Q: The target is a TetR/AcrR family transcriptional regulator from Rathayibacter: MNDSETTFRTPPTQERAQQTVDRMLDATRVLLLENRGAWPTTAAVAQRAGVSIGILYRYFRGQRDLVTTSRREDPVAVAHTALVRAAGMAASAPASDQRSKRQAVAALNDFIAALADEPDAVRSAELYE

The starting binder is a 125-residue nanobody: EVQLVESGGGLVQPGGSLRLSCAASGVTSSDSDMGWFRQAPGKGREFVATHESYGGTRRTNYADSVKGRFTISRDNAGNSVYLQMNSLRAEDTAVYYCLFDDVSAPSTPGQGDYWGQGTQVTVSS

Here is the predicted structure of the unmutated complex.
């Protein structure tokens, strides 16, 4: 995250700070699943992540920042985006282009692997329909 | 476009009170977070208080350093937020910034948050 887009948010500078940020993003993803996509309050995220509300606001400006960042950095979301892109390329490629087909299969396998690592994979997949 | 106008800052003695106001204009959304952050000289910006309003749920949050002394409130008829600051201390000296975050438009990241220009609060004997 670059400072020119977020004047009050401090980017993580150490592995300990990054682990704290990751806990809040993971908490946000879990609460989104529990709430069926409804945005969690910042207090709920802080409580779930095991951080004070003051620590949360050191890194995030509020609910919107948490939700949008959690989706952008979510491994399932990243793999799904790559799959959609690769499948579209394979579908529009000439019949002789086996590379694009292999890339689509690889992206599918990456997406399946990301889903298998997710604690609630069925509900996570439903968010991307 | 949302625009924010802050007011109410000034010079006050320790133990005194101030009331900050922030009026948002150009608002088209019913769901939004508003709040106050502050920045003292030579320090990073610090959370003070927020009022969250999403899906009919309303919640206030306070930094530990201001709990019991500061109260955030919000005008139901308009998009104005207020910060009543009592029992002010020297460490409350800072520029106070109003935040408006439109939480009803999640499909447009980065367009839903607006900041005021800041109002100076100085607590000095």
């Amino acid at each position: 995250m670059n400072d020119s887009e977020t004047t009050f948010r401090t980017p993580p500078t150490q592995e300990r700070a990054q682990q704290t940020v990751d806990r809040m993003l993971d908490a946000t993803r879990v609460l989104l699943l529990e709430n069926r996509g409804a945005w969690p309050t910042t207090a709920a995220v802080a409580q779930r992540a095991g951080v004070s509300i003051g620590i949360l606001y050191r890194y995030f400006r509020g609910q919107r920042d948490l939700v949008t960042t959690s989706r952008r950095e979510d491994p399932v979301a990243v793999a799904h985006t790559a799959l959609v892109r690769a499948a579209g390329m394979a579908a529009s490629a000439p019949a002789s282009d086996q590379r694009s087909k292999r890339q689509a299969v690889a992206a599918l396998n990456d997406f399946i692997a990301a889903l298998a690592d997710e604690p609630d994979a069925v509900r996570s997949a439903e968010l991307y329909e | 476009e949302v625009q924010l106008v802050e007011s109410g800052g000034g010079l006050v003695q320790p133990g005194g009170s101030l009331r900050l106001s922030c009026a948002a204009s150009g608002v088209t959304s019913s769901d939004s977070d508003m709040g106050w952050f502050r920045q003292a000289p030579g320090k990073g910006r610090e959370f003070v208080a927020t009022h969250e309003s999403y899906g009919g749920t309303r919640r206030t949050n306070y930094a530990d350093s201001v709990k019991g002394r500061f109260t955030i409130s919000r005008d139901n008829a308009g998009n104005s937020v207020y910060l009543q600051m009592n029992s002010l201390r020297a460490e409350d000296t800072a520029v106070y910034y109003c935040l408006f975050d439109d939480v009803s438009a999640p499909s447009t990241p980065g367009q839903g948050d607006y900041w005021g220009q800041g109002t100076q609060v100085t607590v000095s004997s």

Which part of the target is in play?

A: The site spans target Thr42, Ala43, Ile53, Tyr57, Gln63, Arg64, Asp65 and Arg71 in helices, and Trp39, Thr41, Arg61 and Gly62 in loops. Numbering is sequential along each chain, with no antibody scheme. None of these binders has been made or tested; structures and outcomes alike are predictions.

Q: The first step is Tyr54Thr/Asp101Glu/Asp113Glu, in CDR2 and CDR3. How does this variant bind compared with the start?

A: The start has no reliable placement, so its contacts are unknown. The variant is predicted to bind more tightly and becomes the best design so far. Thr54 hydrogen-bonds to target Gln63. Glu101 bonds to that residue's backbone and rests against target Gly62 and Arg64, while Glu113 forms a salt bridge with target Arg61. Longer acids may reach this basic patch better, though no single mutation can be credited.

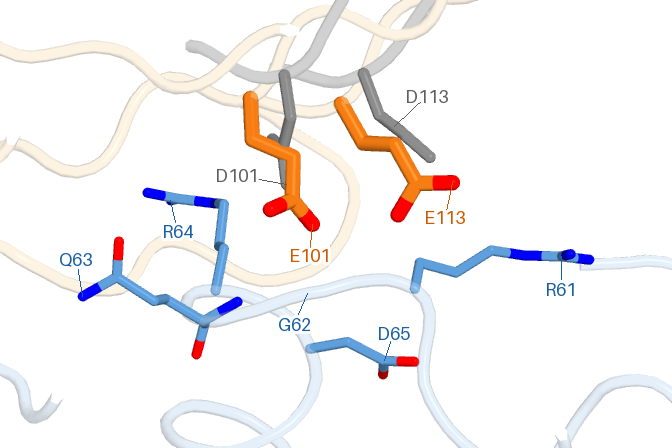
Asp101Glu and Asp113Glu, old side chains gray and new ones orange, with target Arg61 through Asp65 in blue. Here and below, any dashes link polar atoms that lie close in one sampled model; the text follows the consensus of the predictions, so the two can differ.

Q: Does Ser104Ile/Gln111Trp, in CDR3, tighten or loosen the modelled complex?

A: Ser104 has no lasting contact, and Gln111 makes a backbone hydrogen bond to target Arg64. The pair loosens the modelled complex greatly, leaving no dependable pose. Two bulky hydrophobic groups may distort the loop.

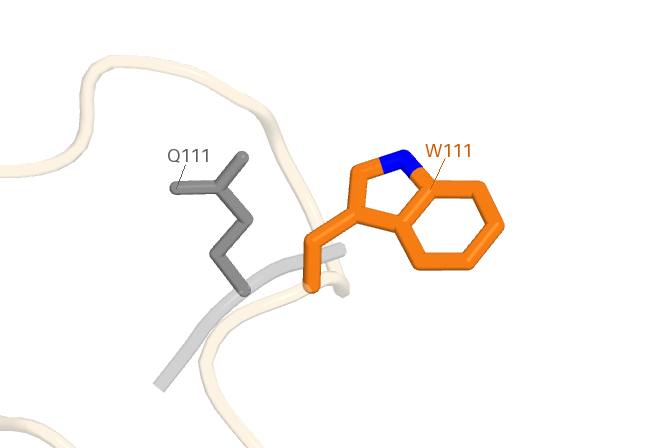
Gln111Trp, with no target residue close enough to draw.

Q: If the best design so far acquires Arg59Trp/Leu99Pro, which way would binding move?

A: Arg59 in CDR2 lies against target Ala43, and Leu99 in CDR3 against target Arg61. Predicted binding moves sharply downward, and the placement becomes uncertain. Proline may disrupt the backbone at the base of CDR3, or tryptophan may be too large.

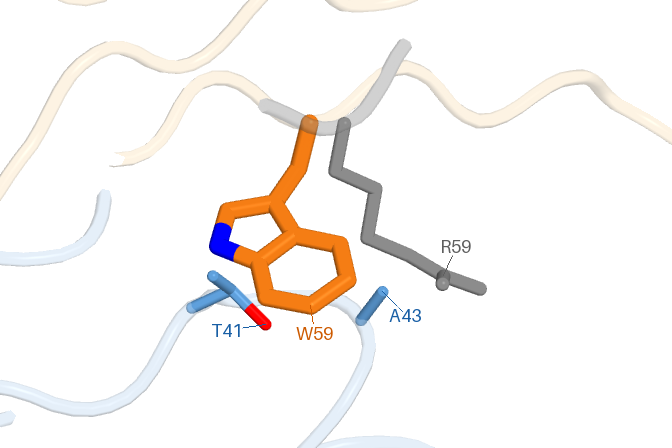
Arg59Trp beside target Thr41 and Ala43.

Q: Is Glu101Ile/Ser107Asp likely to make the binder stickier?

A: Glu101 holds the backbone of target Gln63, and Ser107, also in CDR3, hydrogen-bonds to target Arg71. The prediction is no, far less sticky, with no trustworthy pose. Isoleucine's side chain cannot hydrogen-bond, a plausible cause, although Asp107 may contribute.

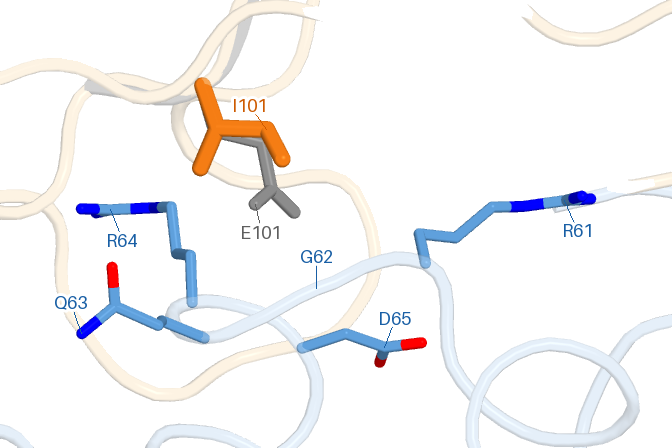
Glu101Ile overlaid on the earlier pose, with target Arg61 through Asp65.

Q: Is Ser107Gly deleterious to binding?

A: It removes the hydroxyl from the residue bonded to target Arg71. It is predicted to be about neutral and is not carried forward. Gly107 makes no lasting contact, suggesting that this bond is worth little.

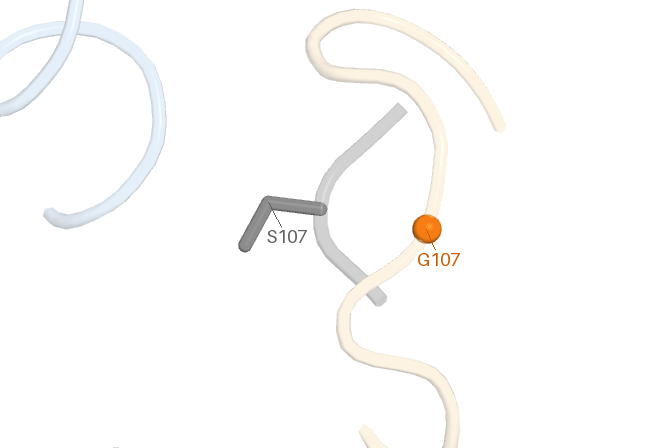
Ser107Gly, the old binder overlaid on the new pose, with no target residue close enough to draw.

Q: How does Glu52Asp/Gly112His bind compared with the best design so far?

A: Glu52 in CDR2 touches target Thr41, Thr42 and Gln63, hydrogen-bonding to both the side chain and backbone of Thr42. Gly112 in CDR3 grazes target Arg64. The variant is predicted to bind much more weakly and cannot be placed reliably. This step alone cannot separate the two mutations.

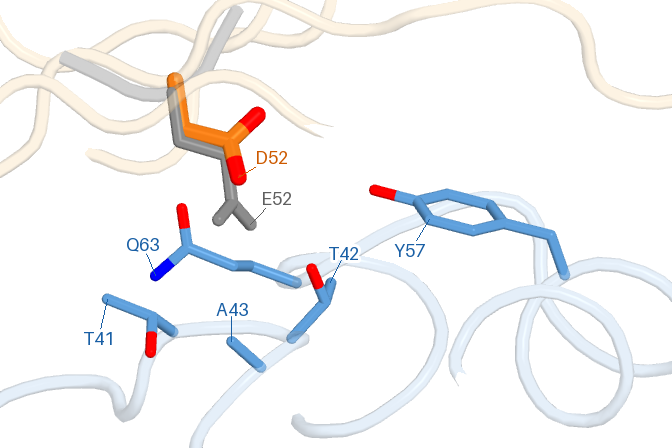
Glu52Asp overlaid on the earlier pose, with target Thr41, Thr42, Ala43, Tyr57 and Gln63.

Q: Does Glu52Asp by itself tighten or loosen the complex?

A: Only the residue bonded to target Thr42 changes here. The modelled complex loosens greatly, again without a clear pose. Aspartate keeps the charge but is one methylene shorter, so reach probably matters. This mutation suffices to explain the previous loss.

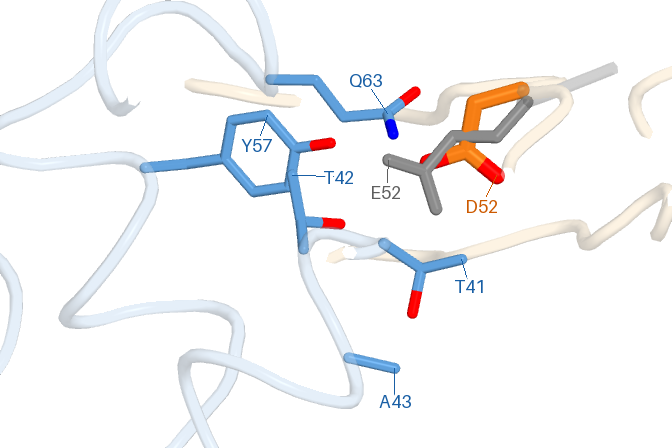
Glu52Asp alone, overlaid on the earlier pose near target Thr41, Thr42, Ala43, Tyr57 and Gln63.

Q: Suppose the design acquires Thr54Asp/Val103Asn/Pro106Tyr. Where would binding go?

A: Thr54 bonds to target Gln63, while in CDR3 Val103 leans on target Trp39 and Pro106 brushes target Arg64. Computed binding goes far downward, with no credible placement. Polar asparagine may suit the tryptophan poorly, but the added charge or lost proline could also be responsible.

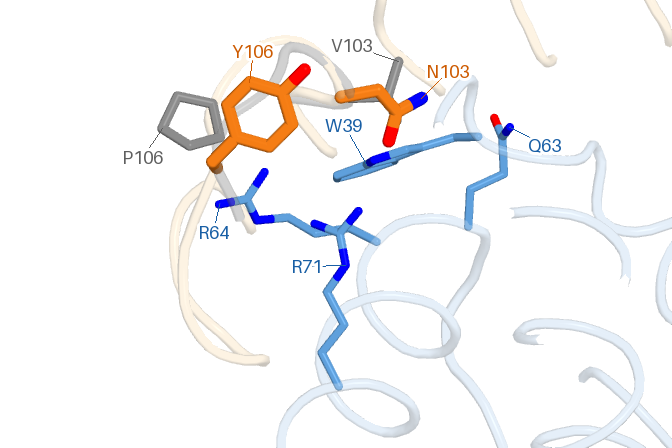
Pro106Tyr and Val103Asn overlaid on the earlier pose, with target Trp39, Gln63, Arg64 and Arg71.

Q: Is Asp33Asn, in CDR1, likely to make the binder stickier?

A: Asp33 only just reaches target Gln63. Yes, the variant is predicted to be stickier, and it becomes the best design so far. Asn33 hydrogen-bonds to that glutamine, and binder Glu101 gains a bond to the backbone of target Arg64. An amide can both donate and accept hydrogen bonds, which probably suits glutamine better than a carboxylate does.

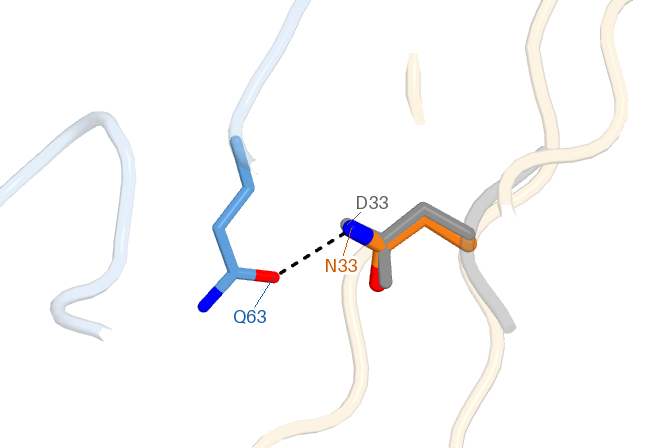
Asp33Asn beside target Gln63.

Q: Is Pro106Ile/Thr108Asp/Gly112His deleterious?

A: Pro106 now makes a backbone hydrogen bond to target Arg64. Thr108 and Gly112 skim that arginine, and Thr108 also skims target Thr68. Yes, the set is predicted to be deleterious. His112 settles against the arginine, but Ile106 hardly touches it and Asp108 has no steady partner. Binder Glu52 and Glu101 gain packing, while binder Phe37 loses target Arg61 and binder Gln111 loses its bond to target Arg64. The loop may shift at a net cost.

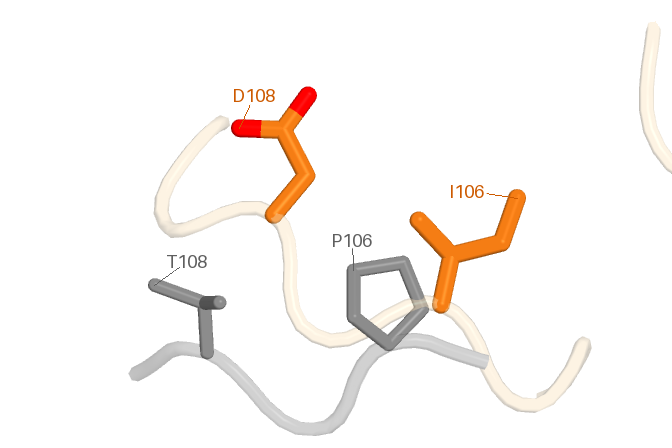
Pro106Ile and Thr108Asp, with no target residue close enough to draw.

Q: How does Asn33Asp/Thr50Val compare with the best design so far?

A: Asn33 bonds to target Gln63, and Thr50 in CDR2 both touches and hydrogen-bonds to target Tyr57. The variant is expected to bind much more weakly and has no reliable pose. The earlier design with Asp33 does have one, which points to Thr50Val. Valine has nearly threonine's shape, so the missing hydroxyl is the likely reason.

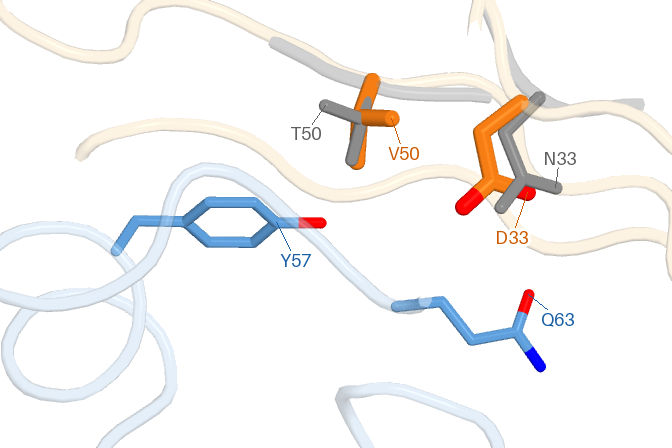
Thr50Val and Asn33Asp overlaid on the earlier pose, with target Tyr57 and Gln63.

Q: Does Val103Pro tighten or loosen the complex?

A: Val103 sits against target Trp39 and Gln63. The mutation loosens the modelled complex. Pro103 keeps the tryptophan contact but loses the glutamine, although binder Glu52 picks up target Thr41. Proline's ring may fill the space less well or constrain the loop.

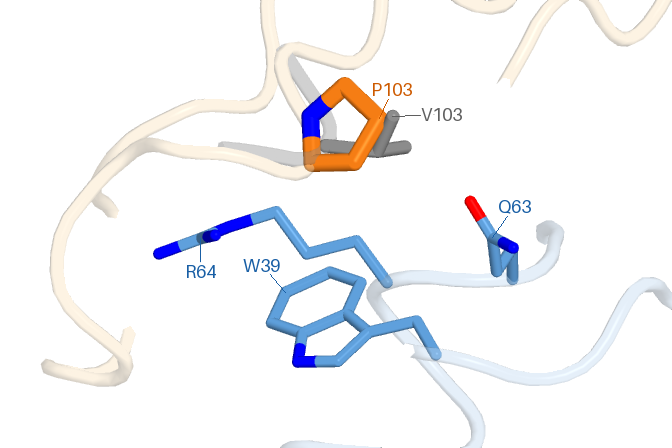
Val103Pro with target Trp39, Gln63 and Arg64.

Q: With Asn33Asp/Ser107Phe/Thr108Ile, which way would binding move?

A: Asn33 and Ser107 bond to target Gln63 and Arg71 respectively, and Thr108 lightly touches target Arg64 and Thr68. Predicted binding falls steeply, and no convincing pose remains. Reverting position 33 merely restores an earlier, well-placed design, so the two hydrophobic replacements probably add harm, perhaps by crowding the loop.

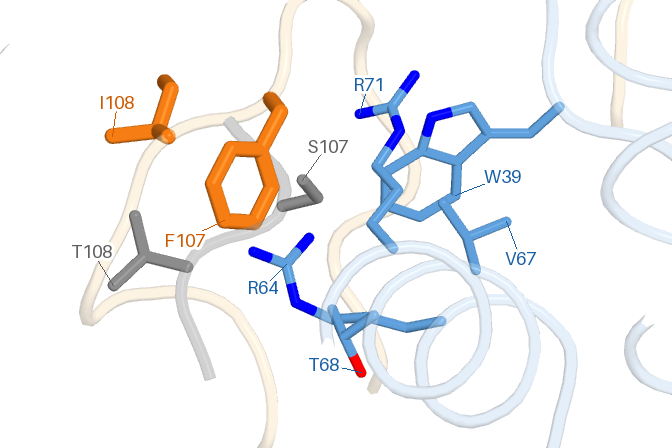
Ser107Phe and Thr108Ile overlaid on the earlier pose, with target Trp39, Arg64, Val67, Thr68 and Arg71.

Q: Is Leu99Tyr/Gly110Asp, in CDR3, likely to make the binder stickier?

A: Leu99 by now only grazes target Arg61, and Gly110 has no steady contact. Yes, the pair is predicted to be stickier, and both mutations are carried forward. Tyr99 packs against target Arg61 and Asp110 just reaches target Arg64. Binder Glu101 gains packing on target Gln63, while binder Gln111 loses its backbone bond. An aromatic ring against one arginine and an acid near another could each help.

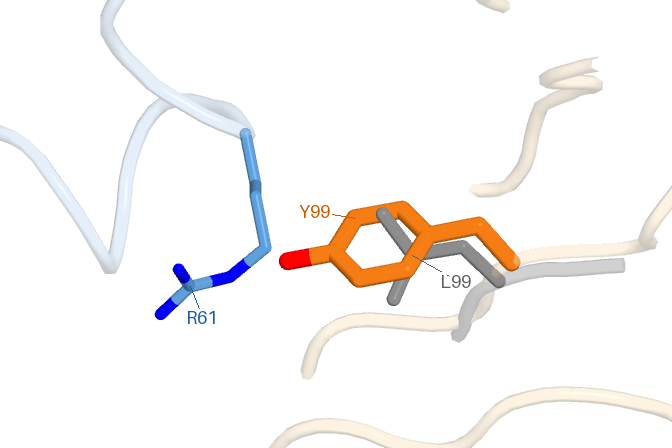
Leu99Tyr beside target Arg61.

Q: Is Glu52Phe/Asp102Ala/Gly112Asn deleterious?

A: Glu52 hydrogen-bonds to target Thr42. Asp102 makes a backbone bond to target Arg64, which Gly112 brushes. Yes, it is severely deleterious in the prediction, leaving the placement unresolved. Phenylalanine cannot replace glutamate's hydrogen bonds, a likely cause, though the other mutations are not isolated.

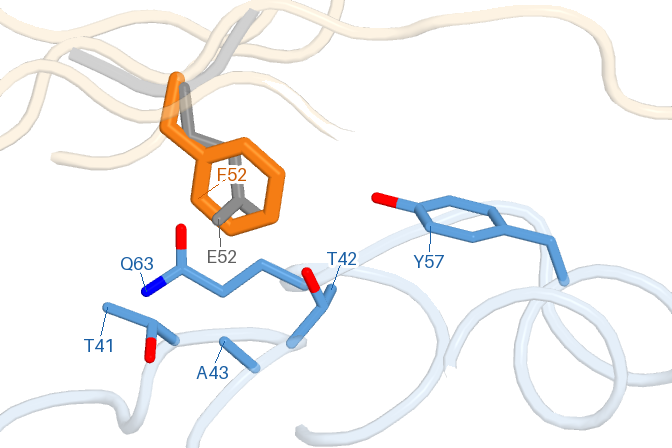
Glu52Phe overlaid on the earlier pose, with target Thr41, Thr42, Ala43, Tyr57 and Gln63.

Q: How does Glu52Asp/Val103Asn bind compared with the best design so far?

A: Glu52 holds target Thr42, and Val103 contacts target Trp39 and Gln63. The variant is predicted to bind far more weakly, without a dependable pose. That fits the effect of Glu52Asp alone, so it says little about Asn103.

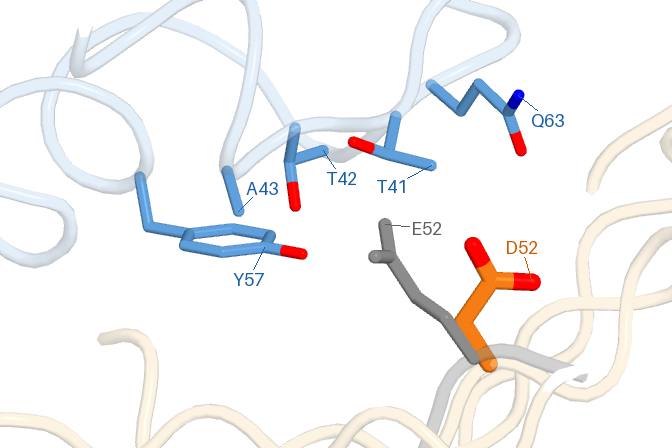
Glu52Asp overlaid on the earlier pose, among target Thr41, Thr42, Ala43, Tyr57 and Gln63.

Q: Does Thr57Gly/Arg59Tyr, in CDR2, tighten or loosen the complex?

A: Binder Thr57 has no lasting contact, and Arg59 rests on target Ala43. The pair tightens the modelled complex and is kept. Gly57 still has no partner, Tyr59 lies against target Thr41, and binder Glu113 gains contact with target Arg64. Tyrosine may fit better and removes a positive charge from a binder facing a basic site, while glycine may ease the turn. Their shares are unknown.

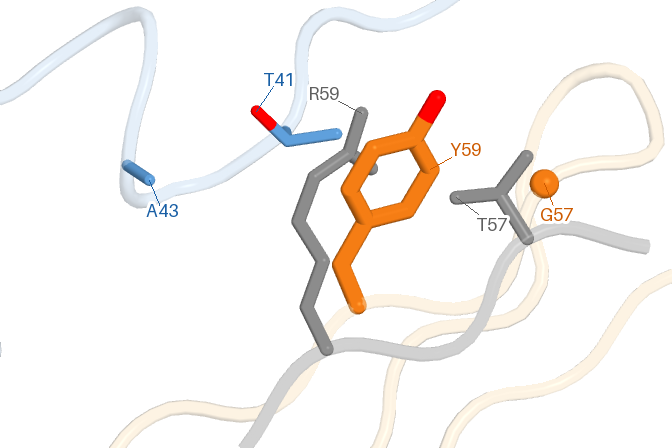
Arg59Tyr and Thr57Gly with target Thr41 and Ala43.

Q: Which design is best overall?

A: The one carrying Asp33Asn/Tyr54Thr/Thr57Gly/Arg59Tyr/Leu99Tyr/Asp101Glu/Gly110Asp/Asp113Glu. It has a confidently modelled interface and is predicted to bind far better than the start: EVQLVESGGGLVQPGGSLRLSCAASGVTSSDSNMGWFRQAPGKGREFVATHESTGGGRYTNYADSVKGRFTISRDNAGNSVYLQMNSLRAEDTAVYYCYFEDVSAPSTPDQGEYWGQGTQVTVSS

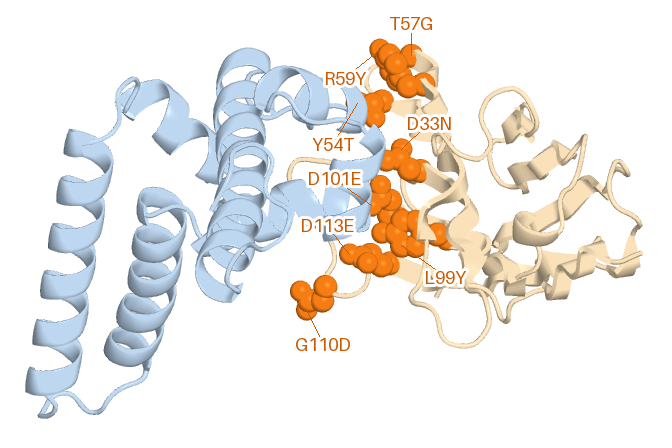
The final complex, target pale blue and binder pale orange, with side chains that differ from the start as orange spheres.

Q: What does this target want from a binder?

A: The predictions favor glutamates with enough reach: binder Glu52 for target Thr42, Glu101 for the backbone of target Gln63 and Arg64, and Glu113 for target Arg61. They favor neutral hydrogen-bonding groups too, with binder Asn33 and Thr54 at target Gln63, and Thr50 at target Tyr57.

Aromatic and hydrophobic packing surrounds these bonds. Binder Phe37, Tyr99 and Trp115 meet target Arg61, binder Phe37 and Phe47 meet target Tyr57, and binder Tyr59 meets target Thr41. Binder Val103, Ala105 and Thr108 cover target Trp39.

The predictions argue most clearly against shortening binder Glu52, removing the hydroxyl at 50, or placing aspartate at 33 or proline at 103. Bulky hydrophobic additions between binder positions 104 and 111 also fare poorly, though that evidence comes only from combined mutations.